# Design review: a minibinder for the 14.7 kDa ribonuclease H-like protein

Target, the 14.7 kDa ribonuclease H-like protein: MIKLYSDAATKGNPGPTGLGWLIVAGGKQRQQSATLNRADNHHGEFAAATAAFDDLLANYGHDQVVMFYTDSRLLADAIGKGYAKHYQPELDQLLERIDALPTVVTQWVSESQNHGAHSLANQALQRLLKTEH

Starting minibinder, 72 residues: QRKSSARHRRRVEILVAYLFLLAQGRPTPKQEREGNKVKAKIPASDFARLERMVKDGASFEAIEAEADRVLA

In silico complex, binder last:
Amino acid sequence: MIKLYSDAATKGNPGPTGLGWLIVAGGKQRQQSATLNRADNHHGEFAAATAAFDDLLANYGHDQVVMFYTDSRLLADAIGKGYAKHYQPELDQLLERIDALPTVVTQWVSESQNHGAHSLANQALQRLLKTEH
Amino acid sequence: QRKSSARHRRRVEILVAYLFLLAQGRPTPKQEREGNKVKAKIPASDFARLERMVKDGASFEAIEAEADRVLA
């Protein structure tokens, strides 16, 4: 069983965005990040989750049971419902990844319970802001 | 040791995920099928107790440990 955490950090709304995710398996952690030049807060959360699942599928295979954690209520609700009024294309892409796994359980957590992924996202954002001037 | 069995570990994972999916919303038809196969391997009273543990806010680790014991 794998625990997966994702988060995003955006400057402005919309603006430069850092994506962070953490994969915990077998007592070990994989820490990753990426950036987007421009996203709104919610788009960033969907993008971070999609990147997280892509990384999990590529590095841990397709036969994993996954506990997915997010501090975005909108994202957690959207996954559970299969519907996102303003982010359906982003959700559909994410659901393709989720549906490639035997089982994914999505849980909402507080920001303090998601500090690892948040720190990775914020660090990526800060690096992007430095190189963008 | 029972905790080293791949089949036992897989059953624990499926059961735990199913318990959380039931508490949070409706599982998909695929998830329902897989969950019911494992549910059928334990007494109904044990499954009901596990459901209560999830509803009462027991940690994931506590639920996993109890599922491991009941499937032993």

The site lies on target strands carrying K3, V65, M67 and T103 through Q107, bordered by loop residues M1, D63, L101 and P102 and by helical D99. The starting binder meets it with R10, E13, F20 and L21 from helix 1, and F60 and E61 from helix 4. All structures and outcomes here are computed predictions; none comes from an experiment.

Each mutant is built from the best design so far, the incumbent, and compared with it. Changes always refer to binder residues.

## Helix 1 beside target V105

The first mutant is A17->T/L21->I, both in helix 1. A17 grazes target V65, T103 and V105, while L21 rests against V105. Predicted affinity falls, and the starting design stays. The mutant cannot be placed reliably on the target. Both new side chains are beta-branched, which may suit the helix poorly, but their effects cannot be separated.

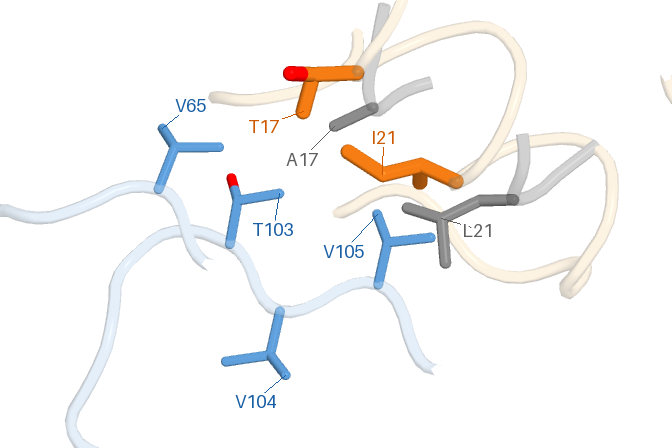
Binder changes A17->T/L21->I, with old side chains in gray, new ones in orange, and target V65, T103, V104 and V105 in blue. Each close-up shows one of several predicted models, with close polar atoms joined by dashes; some don't hold up in repeat predictions, and the text doesn't count them.

Q24->F replaces a helix 1 glutamine that lightly touches target V105, T106 and Q107. This mutant is expected to be a weaker binder and is dropped. Its pose is uncertain, so no contacts explain the loss; the ring may simply be too bulky here.

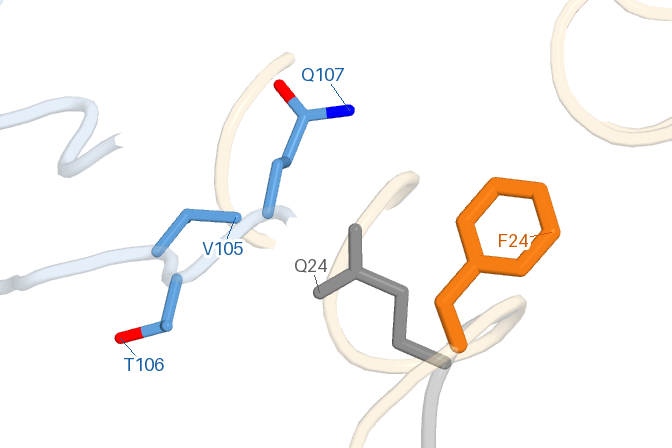
Q24->F, overlaid on the earlier design's pose, beside target V105, T106 and Q107.

## Helix 4 and the target's N-terminus

F60->L changes a helix 4 residue that lies against target M1, K3 and M67. Predicted affinity rises sharply, and this becomes the incumbent. L60 keeps M1 and K3 but no longer reaches M67. The contacts alone do not explain the gain, though a smaller hydrophobic side chain may let the binder settle more comfortably.

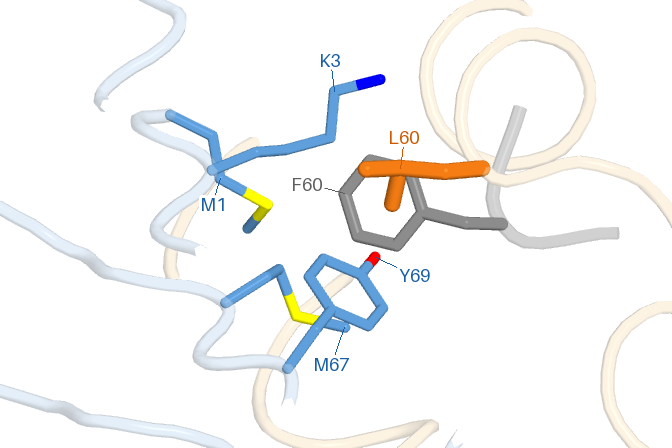
F60->L with target M1, K3, M67 and Y69.

## Around target V65 and P102

Next comes R10->F/F20->L/R26->S. In the incumbent's helix 1, R10 forms a salt bridge with target D63, hydrogen-bonds to its backbone and leans on V65, while F20 contacts target M67 and Q107. R26, in a loop, touches target G80. The mutant is predicted to bind more tightly, and all three changes carry forward.

F10 now covers target V65 and P102, L20 meets target M67 and V105, and S26 has no lasting contact. Elsewhere, binder I14 gains target V65, binder K30 hydrogen-bonds to the backbone of target D99 and L101, and binder L60 loses target K3. Better coverage of nonpolar surface is a plausible reason, although no single change can take the credit.

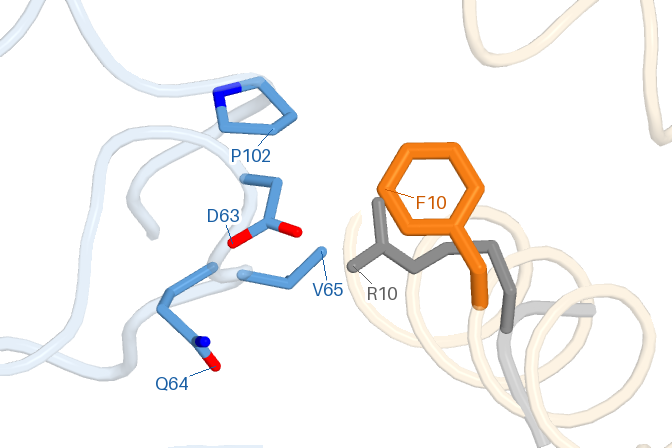
R10->F with target D63, Q64, V65 and P102.

S26->R/E34->L restores the loop arginine and replaces a helix 2 glutamate; neither outgoing residue touches the target consistently. Predicted affinity increases, making this the incumbent. R26 finds no stable partner, whereas L34 sits against target P102. That nonpolar contact with the proline ring is the likelier explanation, but the changes are not tested apart.

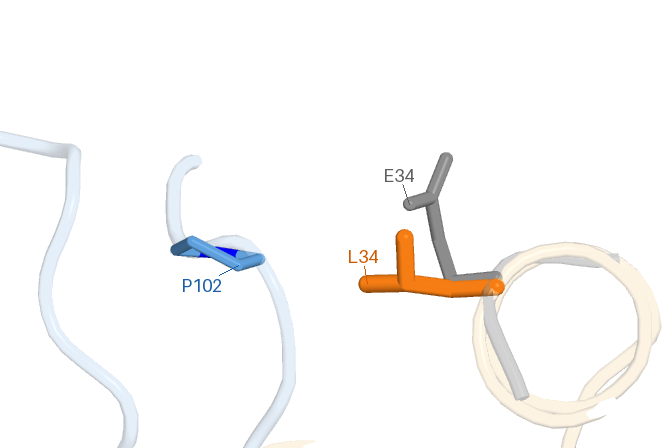
E34->L beside target P102.

F10->M/E13->V/K30->F spans helices 1 and 2. F10 covers target V65 and P102. E13 hydrogen-bonds to the backbone of target M1 and lies along M1 and V65, while K30 bonds to the backbone of target D99 and L101 and touches P102. Predicted affinity falls steeply, and the incumbent holds. No dependable pose emerges. Valine and phenylalanine side chains cannot supply those hydrogen bonds, which may compound the loss of the ring at position 10.

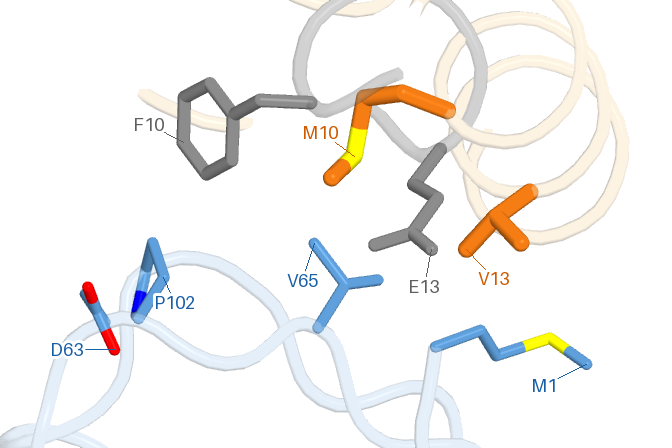
E13->V and F10->M with target M1, D63, V65 and P102.

## Along the face of helix 1

E13->K/Q24->N reverses the charge of the residue bonded to target M1 and shortens the glutamine that skims target V105 through Q107. The pair is predicted to be very harmful and is discarded. K13 still lies against target M1 and V65 but lacks the hydrogen bond, and N24 only brushes target Q107. A positive charge may be unwelcome near the target's N-terminus, though Q24->N could also contribute.

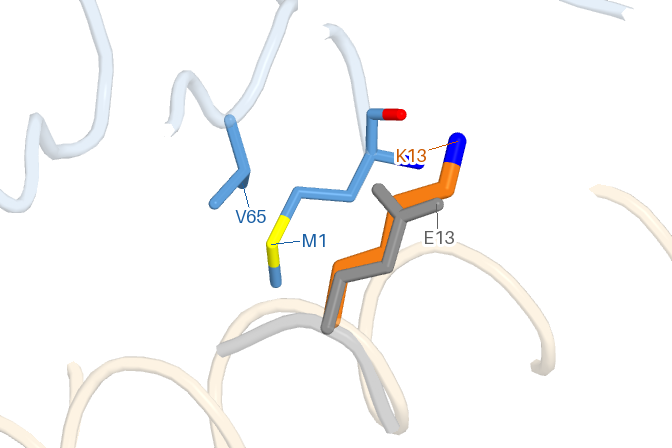
E13->K with target M1 and V65.

F10->L alone exchanges the ring over target V65 and P102 for a smaller aliphatic group. The mutant is predicted to bind more weakly, so F10 stays. L10 makes only glancing contact with target D63 and V65, and binder I14 loses V65 too. Leucine apparently cannot span this patch or support the neighboring packing as the ring does.

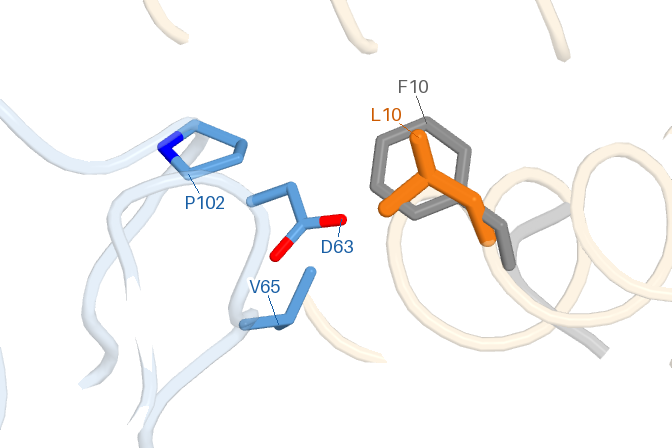
F10->L with target D63, V65 and P102.

F10->L/E13->A/K37->E again removes the ring from target V65 and P102, trims the glutamate bonded to target M1, and alters a helix 2 lysine with no regular target partner. Predicted affinity decreases, and nothing is kept. L10 and I14 lose packing as before, A13 touches target M1 and V65 without the hydrogen bond, and E37 stays unengaged. The loss resembles that of F10->L alone, suggesting that alanine at position 13 costs little more in this background.

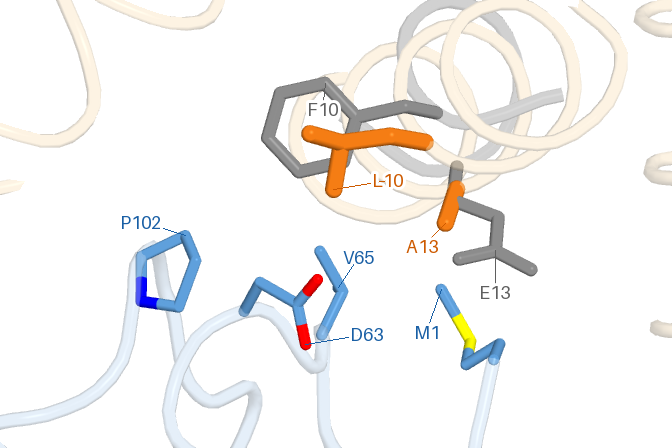
E13->A and F10->L with target M1, D63, V65 and P102.

## Helix 2 and target D99 through Q107

Q24->M/K30->L replaces the helix 1 glutamine at the edge of target V105 through Q107 and the helix 2 lysine that engages target D99, L101 and P102. A much weaker binder is expected, and the incumbent remains. M24 does settle against target V105 and Q107, but L30 loses steady contact altogether. The lysine's bonds to the target backbone probably matter more than the added packing.

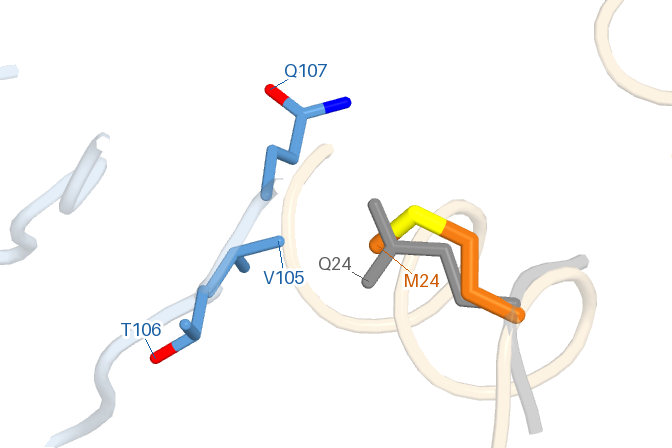
Q24->M with target V105, T106 and Q107.

In L34->D/E64->Q, the outgoing helix 2 leucine rests on target P102, and the helix 4 glutamate scarcely reaches target M1. The changes are predicted to be harmful and are left out. D34 only grazes P102, and Q64 remains marginal. Binder K30 shifts its hydrogen bonding from target D99 and L101 to the backbone of P102. A short, charged aspartate likely makes a poor partner for the proline ring.

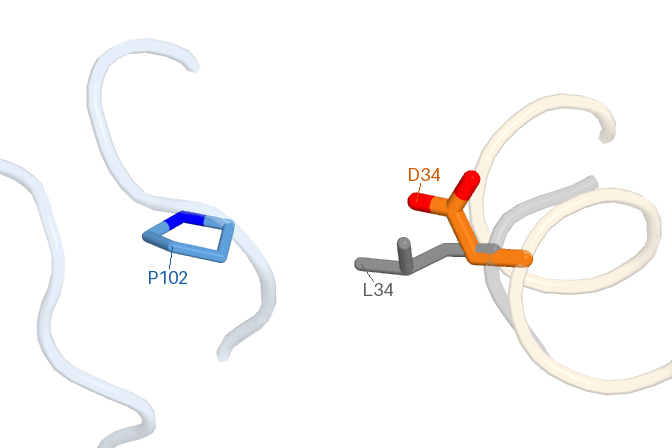
L34->D beside target P102.

F10->M/L20->I/Q31->E involves F10 over target V65 and P102, L20 against target M67 and V105, and helix 2 residue Q31, which hydrogen-bonds to target T103 and the backbone of V104. Predicted affinity decreases greatly, so the incumbent stands. M10 turns to target D63, binder I14 loses target V65, and I20 keeps the leucine's partners. E31 touches T103 but forms neither bond, perhaps because glutamate lacks the amide's hydrogen donor. Positions 10 and 31 are the likelier causes.

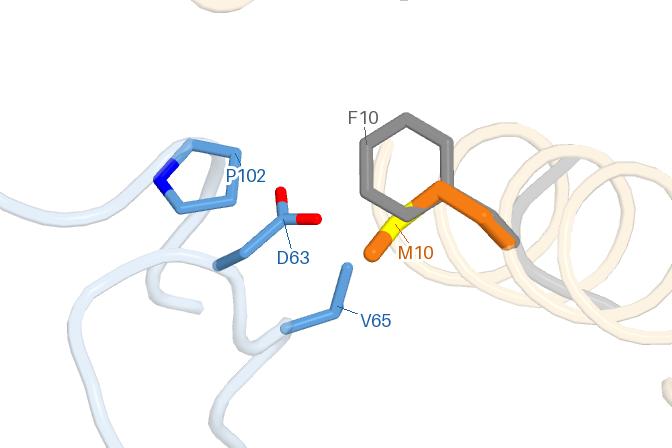
F10->M with target D63, V65 and P102.

## The middle of helix 1

I14->F/L60->K enlarges the helix 1 residue on target V65 and puts a charge on the helix 4 residue against target M1. This mutant is predicted to bind far more weakly and is set aside. Its placement is unresolved; crowding at V65 and a charge against nonpolar M1 are both possible reasons.

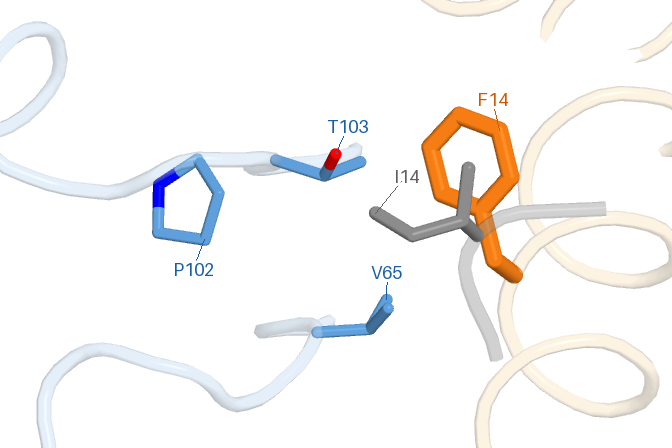
I14->F with target V65, P102 and T103.

R11->Q neutralizes a helix 1 arginine that has no persistent target contact. The change is predicted to be harmless but brings no clear gain, so R11 stays. Q11 is likewise unengaged, which probably explains the indifference. Binder R26 picks up target G80 and binder E61 forms a salt bridge with target K3, without evident benefit.

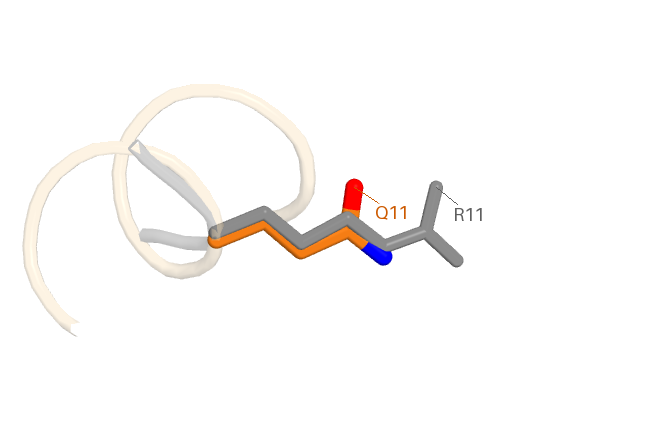
R11->Q, with no target residue near enough to be drawn.

I14->K/L20->K/Q31->I puts lysines where I14 meets target V65 and L20 meets target M67 and V105, and removes the amide bonded to target T103 and V104. A large fall in predicted affinity rules it out. No trustworthy pose is found. The likely problem is mismatched chemistry, with charges facing nonpolar surface and a hydrocarbon facing hydrogen-bonding groups.

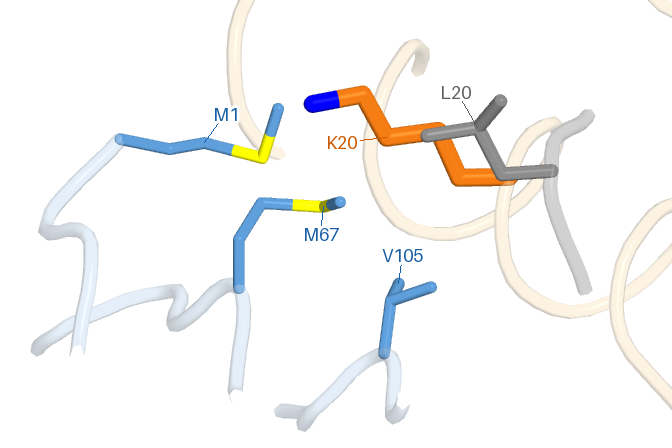
L20->K, overlaid on the earlier design's pose, with target M1, M67 and V105.

I14->F/Q24->N changes the isoleucine on target V65 and the glutamine that brushes target V105 through Q107. It is expected to be a far weaker binder and is not adopted. Again the binder cannot be placed with confidence. Each change also appears in another mutant with a large predicted loss, but neither is isolated, so crowding by F14 remains a conjecture.

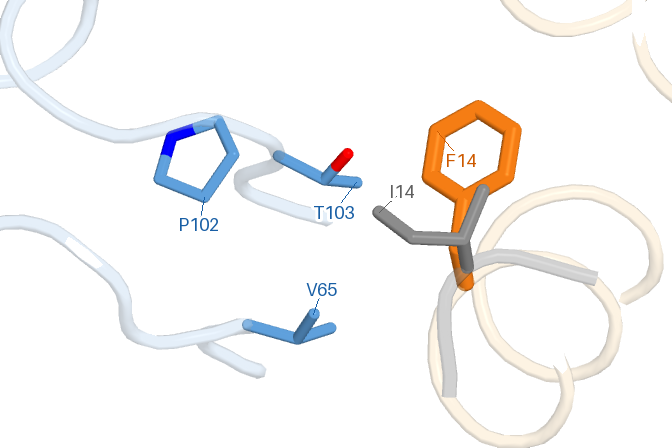
I14->F beside target V65, P102 and T103.

## The whole interface

The best design carries R10->F/F20->L/E34->L/F60->L, with position 26 back at arginine. It is predicted to bind far more tightly than the start, and its interface is modelled with confidence.

Final minibinder: QRKSSARHRFRVEILVAYLLLLAQGRPTPKQERLGNKVKAKIPASDFARLERMVKDGASLEAIEAEADRVLA

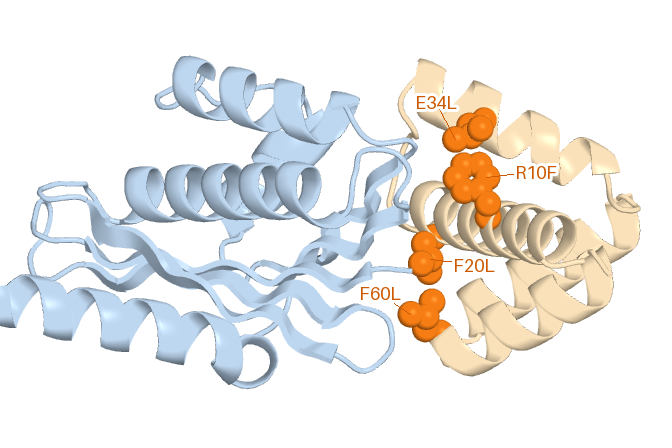
The final complex, with the target in pale blue, the binder in pale orange, and side chains that differ from the start as orange spheres.

The predictions favor hydrophobic side chains sized to each patch. Binder position 10 does better with phenylalanine than leucine across target V65 and P102, with I14 alongside on V65. Position 60, against target M1, prefers leucine to phenylalanine. Binder V16 also meets M1, L20 and L21 together cover target M67 and V105, and L34 covers target P102.

The favored design surrounds this packing with hydrogen bonds, mostly to the target backbone: binder E13 to M1, K30 to D99 and L101, and Q31 to T103 and V104. These positions change only in combinations, so their individual worth is uncertain. The predictions argue against making them hydrophobic, putting lysine at 13, adding charge at 14, 20, 34 or 60, or placing phenylalanine at 14 or 24. Of these cautions, only the one at position 24 rests on a single change.